User: The target is an acyl dehydratase from Alphaproteobacteria.

Target sequence: MQVTRIAKEAYQAGLGREIGVSRWIEIDQSRIDRFADCTGDRQYIHVDPARARRGPFGTTIAHGFLTLSLIPEMARDIPQMEGVTMSVNYGMNRMRFIAPVPVGSRIRGRFALTAFDELGPRDVQTTIAVTIEIEGAPKPAVVAEWLVRRHFGDGP

Starting minibinder: DSLENVKKALDNVFEKYDVVYDIQYKLAKVQAEDAEKAEAKGLKPGGPDSPAQKKLKKALKKAFDKGDKAYKNYQKALEQAYKDAKKEAKKKAQ

A model of the two together, with the target as the first chain:
């Protein structure tokens, strides 16, 4: 999918509103297993379908951190600011894991701009409220306040 | 204004789900304590909920309902902010 770019001022005008919704991403067992291998978190609730079937969730579930880690990928589907030459994933003010994400679920990110802070003539920090939805579920998987710093290059 | 309403609604989402976490933590402690007592008596795991567990499970359901309501109110605040922005844009186009 191509990245949509808009003027800084058009992006900033979205303050207080939802600025985009990502595509759905399927969370299959293969993805969960690779995350477990990468991070070392091999708890049975994530990687052992037979045992997880008898467990508290009735199936394997995604790591909360796997779900959270997909935010930058989901963010590729929302409009970006023209002229940005460097972005920093600065952190989060707060986040909570709410609902478990069962294997086979589809999830997506919803992004709302809650702050737009000019740090200098070519530097901006955005505060973005992110919710990660689970298709067909009433509860979100994640609620977070994401901080991204953007640097703008020379011109015009 | 819409920005302040959205931010206030979001704060409430975090506040209400924090209560859920507090209750979940208390329930986990009581479940662990009850399991330890059952083992000491030679009883099988997975017995019926103790009175303390039942009380906390009721509180947990109430806390989740409040969190879910807060989340719906946040979604409504975003919808209202969109409507307000659309109306303002239409005024400027006239």
């Amino acid at each position: 999918m191509q990245v949509t770019r808009i003027a800084k001022e058009a992006y900033q005008a979205g303050l207080g509103r939802e600025i985009g919704v990502s595509r759905w991403i399927e969370i299959d067992q293969s993805r969960i297993d690779r995350f477990a291998d990468c991070t070392g978190d091999r708890q049975y609730i994530h990687v052992d379908p037979a045992r997880a079937r008898r467990g508290p969730f009735g199936t394997t579930i995604a790591h909360g951190f796997l779900t959270l880690s997909l935010i930058p990928e989901m963010a590729r589907d929302i409009p970006q600011m023209e002229g940005v030459t460097m972005s920093v994933n600065y952190g989060m003010n707060r986040m909570r894991f709410i609902a478990p994400v069962p294997v086979g679920s589809r999830i997506r990110g919803r992004f709302a701009l809650t702050a737009f802070d000019e740090l200098g003539p070519r530097d901006v920090q955005t505060t973005i409220a992110v919710t990660i939805e689970i298709e067909g579920a009433p509860k979100p998987a994640v609620v977070a306040e994401w901080l991204v710093r953007r640097h703008f290059g020379d011109g015009p | 204004d819409s920005l302040e309403n959205v931010k206030k609604a979001l704060d409430n989402v975090f506040e209400k789900y924090d209560v859920v976490y507090d209750i979940q933590y208390k329930l986990a402690k009581v479940q662990a304590e009850d399991a330890e007592k059952a083992e000491a008596k030679g009883l099988k795991p997975g017995g019926p909920d103790s009175p303390a567990q039942k009380k906390l499970k009721k509180a947990l359901k109430k806390a989740f309902d409040k969190g879910d309501k807060a989340y719906k109110n946040y979604q409504k605040a975003l919808e209202q902010a969109y409507k307000d922005a659309k109306k303002e844009a239409k005024k400027k186009a006239q």

Every structure and binding effect discussed here is computed rather than measured.

Up, down, or flat: where does predicted binding go with L3->I/L78->A in the binder?

Expert: Down, by a lot. Binder L3 rests against target L15, G16 and T114, and binder L78 against target R17 and A112. The mutant has no reliable placement on the target. Reshaping one leucine and shortening the other may loosen both patches.

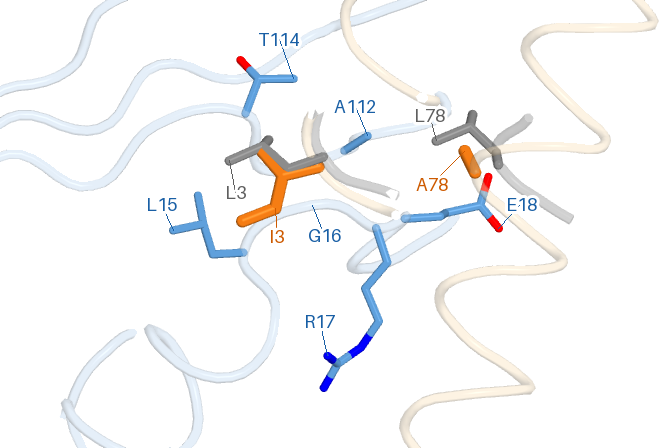
Binder L3->I/L78->A near target L15, G16, R17, A112 and T114, with old side chains gray, new ones orange and target residues blue. Only one of the repeated predictions is pictured each time, with dashes for its possible hydrogen bonds; the discussion ignores those that don't recur across predictions.

User: Classify predicted binding with D11->Y/A85->N as increased, decreased, or unchanged.

Expert: Decreased sharply. In the start, binder D11 forms a salt bridge with target R94, despite the target's like-charged E145 nearby, and binder A85 meets target R17. Tyrosine cannot keep that bridge, but the mutant's position is too uncertain to assign blame.

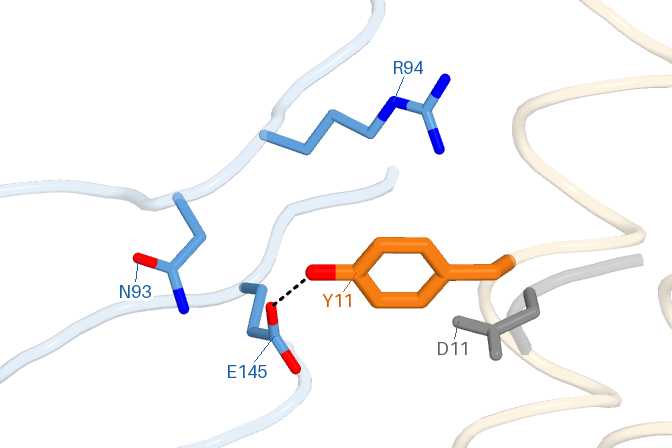
Binder D11->Y beside target N93, R94 and E145.

User: Verdict on D11->H/L78->K?

Expert: Strongly detrimental in the prediction. No dependable bound arrangement emerges. The binder gives up the acid paired with target R94 and puts a positive charge where leucine met target R17, and either could hurt.

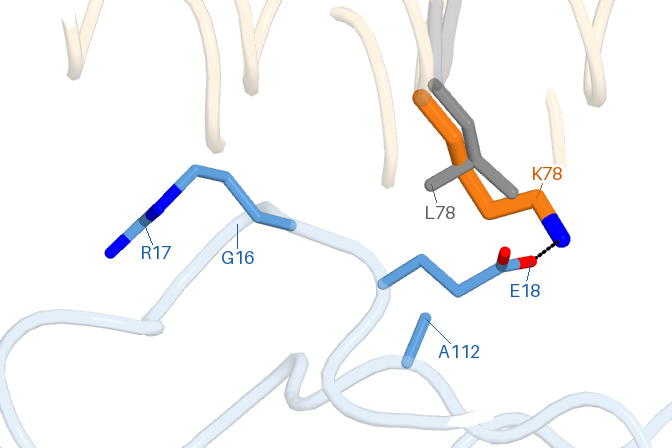
Binder L78->K among target G16, R17, E18 and A112.

User: Does F14->V/A85->Y make a better or a worse binder?

Expert: A far worse one, as modelled. Binder F14 spreads across target strand residues R94 to R96 and V143 to E145. Valine probably cannot cover that surface, while tyrosine may crowd target R17. The mutant cannot be placed well enough to tell.

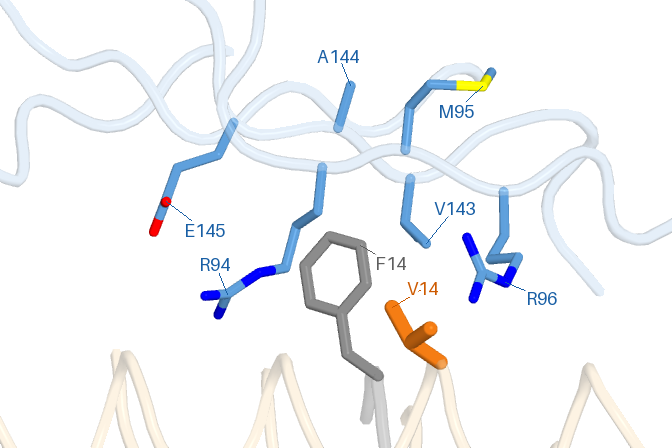
Binder F14->V against target R94 to R96 and V143 to E145.

User: Does V19->K/Q75->L weaken binding?

Expert: No, it is predicted to strengthen it. Binder Q75 only grazes target E133, whereas L75 lies against target R110, whose long side chain offers some nonpolar surface. Binder Y71 gains packing and a hydrogen bond with target E133, though binder L78 leaves target R17 and A112. Position 19 makes no lasting contact either way, so L75 seems the likelier contributor. Both changes enter the running best.

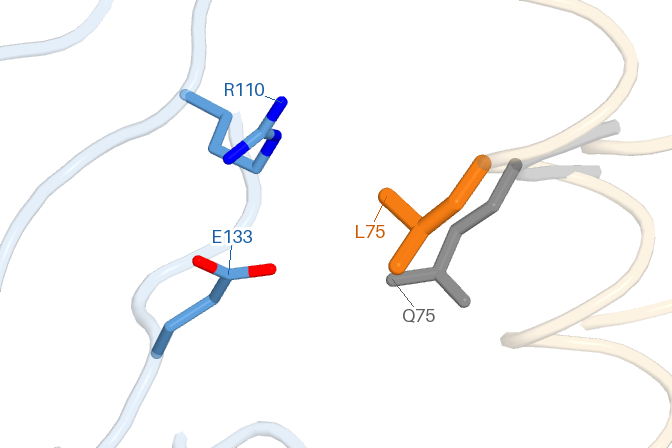
Binder Q75->L with target R110 and E133.

User: Does K7->A/A35->E strengthen the binding of that running best?

Expert: No, predicted binding gets weaker. Alanine loses binder K7's contact with target T114, and position 35 stays clear of the target. Binder Y71 also packs less with target E133, while binder F14 picks up target E145. The losses may outweigh that gain.

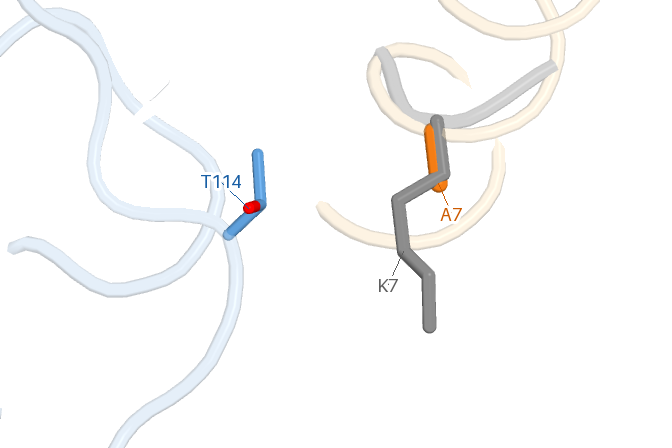
Binder K7->A next to target T114.

User: Up, down, or flat for D18->A/L78->Q?

Expert: Steeply down, by prediction. Alanine removes binder D18's salt bridge to target R96, and polar glutamine replaces the leucine now resting against target E18. Both are plausible costs, but there is no trustworthy complex to inspect.

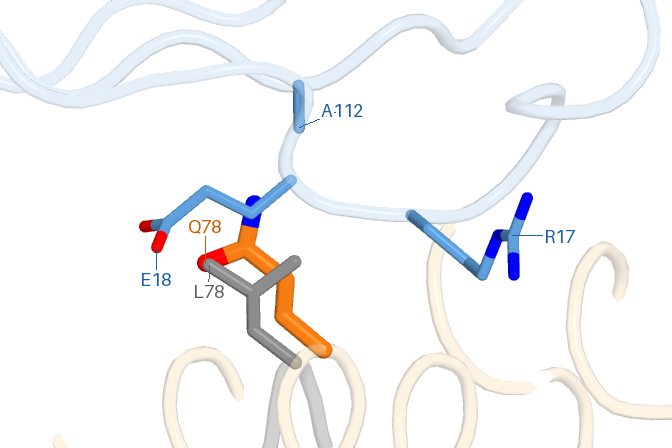
Binder L78->Q near target R17, E18 and A112.

User: Is binding increased, decreased, or unchanged with D18->L/Y71->V?

Expert: Greatly decreased, as computed. The bridge to target R96 again loses its acid. Binder Y71 hydrogen-bonds to target T131 and E133 and leans on target P140, and valine has neither its hydroxyl nor its reach. How this mutant would sit is unresolved.

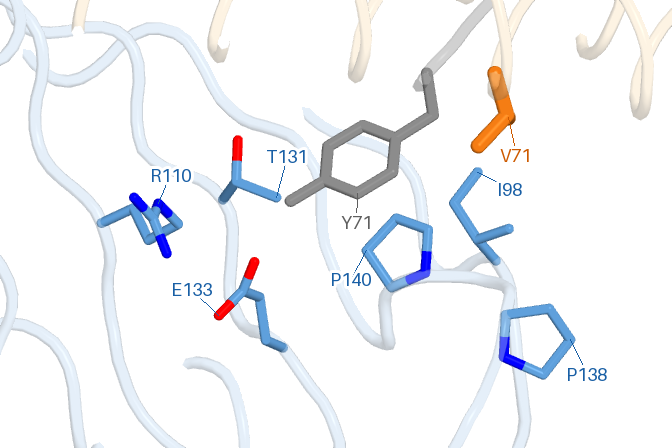
Binder Y71->V facing target T131, E133 and P140.

User: What is the verdict on K7->L/Y21->L?

Expert: Neutral in the prediction, so neither is kept. Binder L7 touches target T114 as lysine did. Binder L21 reaches target R96, where tyrosine had no stable contact, but binder F14 loses target M95. These shifts may cancel.

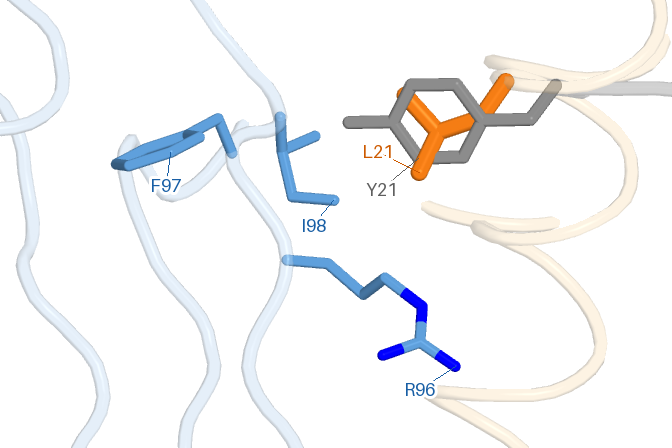
Binder Y21->L beside target R96, F97 and I98.

User: Better or worse with Q24->Y/L75->Q?

Expert: A worse predicted binder. Position 24 engages nothing consistently. Restoring binder Q75 gives up target R110, while binder Y71 lets go of target E133 and binder K7 of target T114. Binder L78 returns to target R17 and A112. This largely reverses the earlier rearrangement, supporting a role for L75.

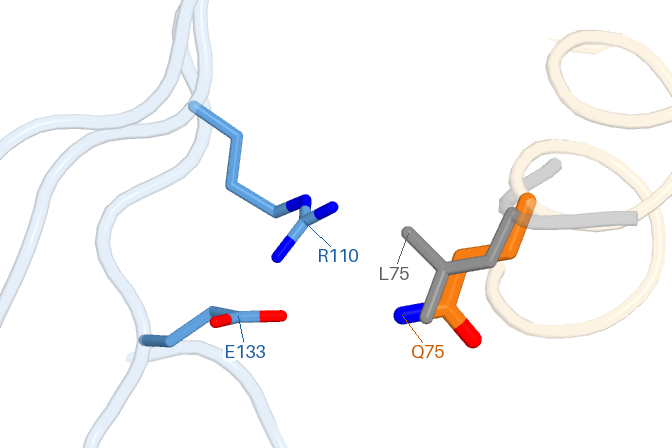
Binder L75->Q with target R110 and E133.

User: Does L3->Y/Y21->L weaken binding?

Expert: No, predicted binding looks unaffected, and the running best stands. Binder Y3 keeps target L15 and G16 and hydrogen-bonds to the backbone of target T114. Binder L21 again meets target R96. Possibly offsetting this, binder K7 and F14 lose target T114 and M95, respectively.

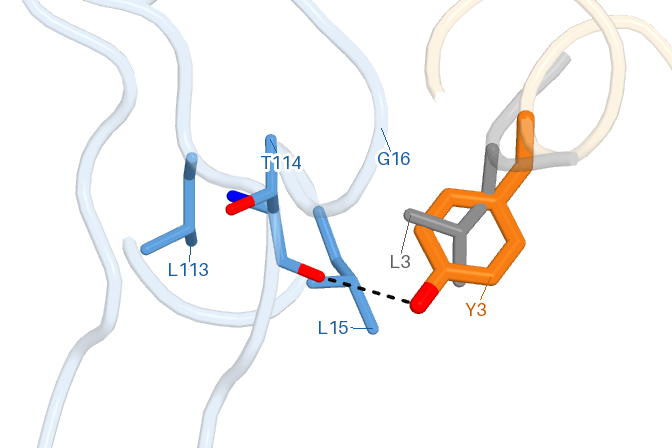
Binder L3->Y among target L15, G16, L113 and T114.

User: Does D1->S/Y82->E strengthen binding?

Expert: Yes, it is predicted to. Binder Y82 only brushes target R17, while E82 forms a salt bridge with it, although binder A81 loses touch with that arginine. Position 1 has no regular partner, so the new charge pair is the likelier cause. Both changes are carried forward.

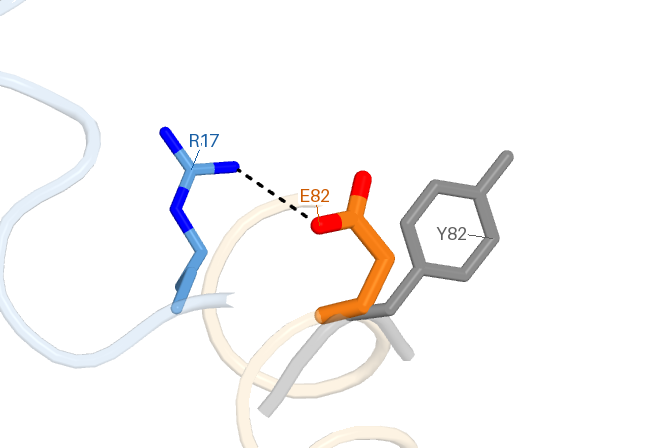
Binder Y82->E beside target R17.

User: Up, down, or flat with L10->E/A81->H?

Expert: Far down in the prediction. Binder L10 lies against target E145, so glutamate there brings two negative charges together, probably repelling. Binder H81 gains target G16 and a hydrogen bond to the backbone of target L15, but binder L3 slips off target G16 and T114, and binder L75 off target R110.

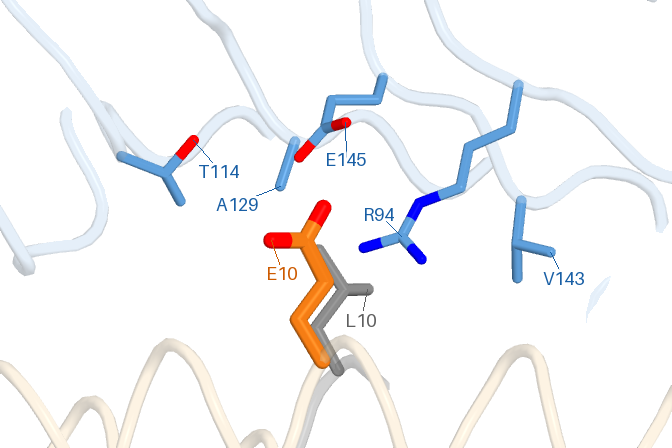
Binder L10->E near target A129, V143 and E145.

User: How would you classify binding with V20->A/Y21->L?

Expert: Increased, as modelled, and both join the running best. Binder L21 meets target R96, and binder Y17 gains target K139. Position 20 holds no steady contact. Since Y21->L gave no net gain with other partners, the smaller A20 may help the helix settle, though the contacts do not establish this.

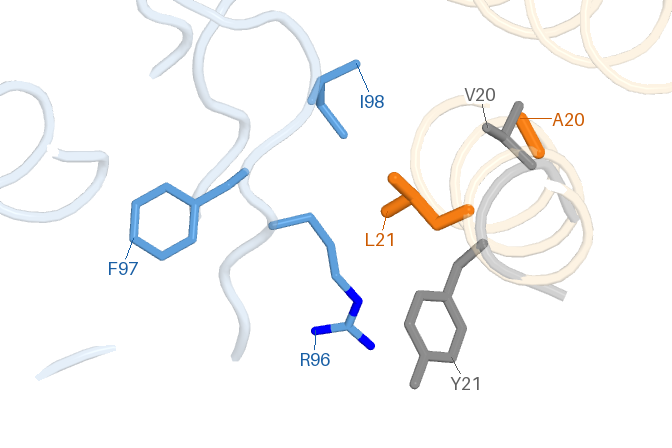
Binder V20->A/Y21->L with target R96, F97 and I98.

User: Verdict on L3->S/L78->Y?

Expert: Predicted to be detrimental. Binder Y78 adds target G16 and R17 to the leucine's contacts. However, binder S3 scarcely reaches target L15, G16 and T114, and binder K7 also loses that threonine. Lost packing there may outweigh the ring's wider coverage.

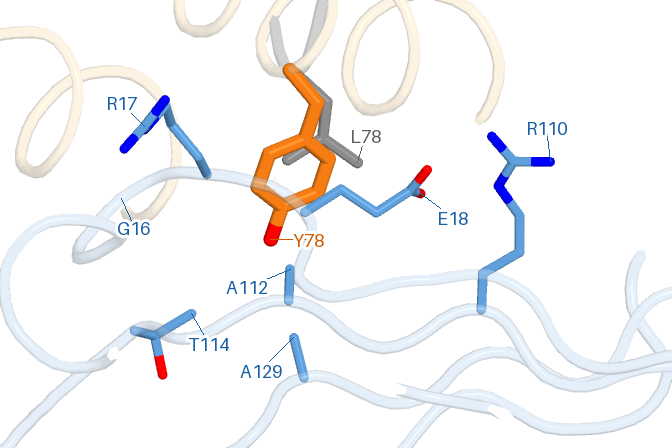
Binder L78->Y among target G16, R17, E18 and A112.

User: Is F14->Y/Y74->R a better or a worse binder?

Expert: Much worse, by prediction. Binder Y14 keeps most ring contacts and hydrogen-bonds to the backbone of target A144, while position 74 remains marginal. Elsewhere, binder Y17 loses target K139, and binder Y71 loses its bond to target T131 and its packing with target E133. The local contacts do not explain so large a drop.

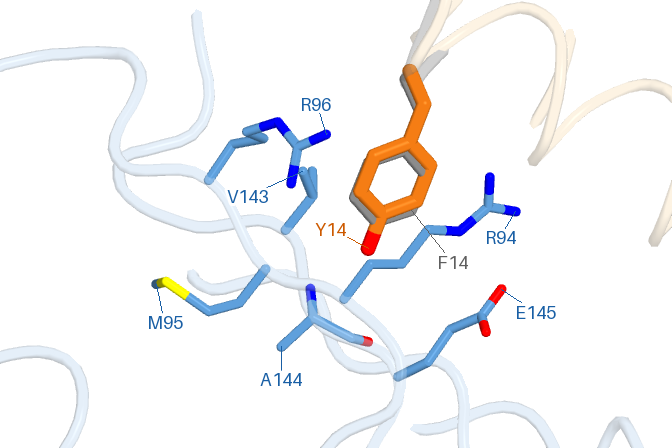
Binder F14->Y against target R94 to R96 and V143 to E145.

User: Does Y71->S/L78->K weaken binding?

Expert: Yes, severely in the prediction. Binder K78 forms a salt bridge with target E18, but binder S71 loses target T131 and E133 and only skims target P140. Binder L75 also leaves target R110. Serine, like valine, seems too short to replace tyrosine.

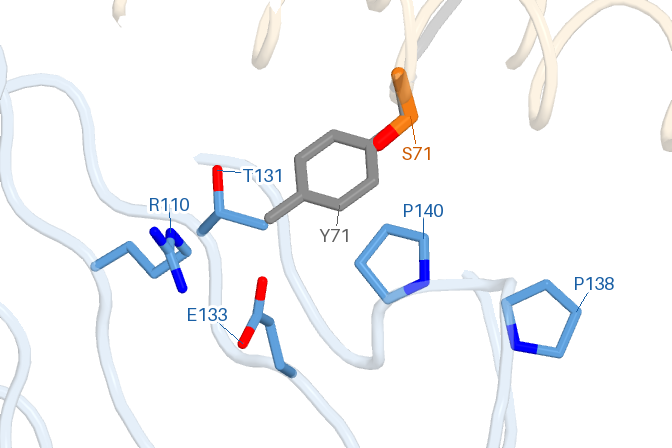
Binder Y71->S facing target R110, T131, E133 and P140.

User: Does D18->S/Y74->P strengthen binding?

Expert: No, computed binding gets much weaker. Binder S18 reduces the salt bridge with target R96 to a hydrogen bond, and proline may distort the second helix. Binder L10 and Y17 lose target E145 and K139, respectively, and binder Y71 loses its bond to target T131.

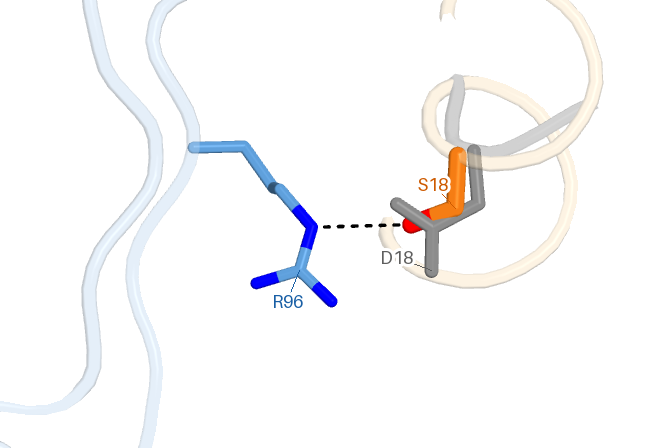
Binder D18->S beside target R96.

User: Which design is best overall, and what does this target want?

Expert: The best carries D1->S/V19->K/V20->A/Y21->L/Q75->L/Y82->E and is predicted to bind far better than the start, with a confidently modelled interface.

Its sequence: SSLENVKKALDNVFEKYDKALDIQYKLAKVQAEDAEKAEAKGLKPGGPDSPAQKKLKKALKKAFDKGDKAYKNYLKALEQAEKDAKKEAKKKAQ

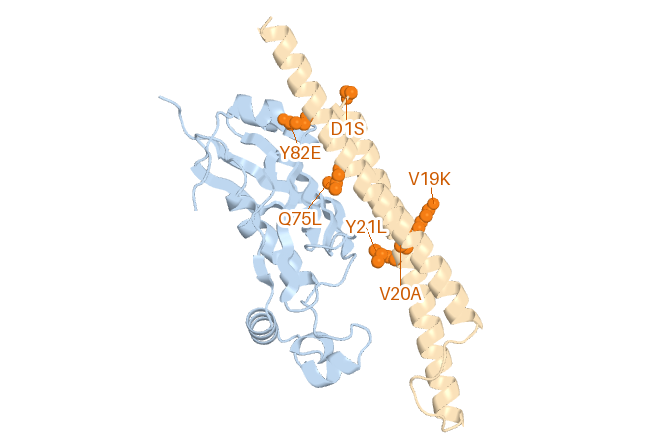
The whole final complex, with the target pale blue, the binder pale orange and side chains that differ from the start as orange spheres.

The predictions favor two aromatic anchors on the binder: F14 across the target's strands, and Y71 bonded to target T131 and E133. They favor acids at binder positions 11, 18, 68 and 82, paired with target R94, R96, K139 and R17. Around these, binder leucines at 3, 10, 21, 75 and 78 supply packing, and tyrosine appears tolerable at 3.

They disfavor shrinking the anchors, removing the acids at 11 or 18, placing an acid at 10 near target E145, and putting proline in the second helix. Every mutant replacing binder L78 also fares worse. Because the changes come in pairs, each preference for a single position remains an inference.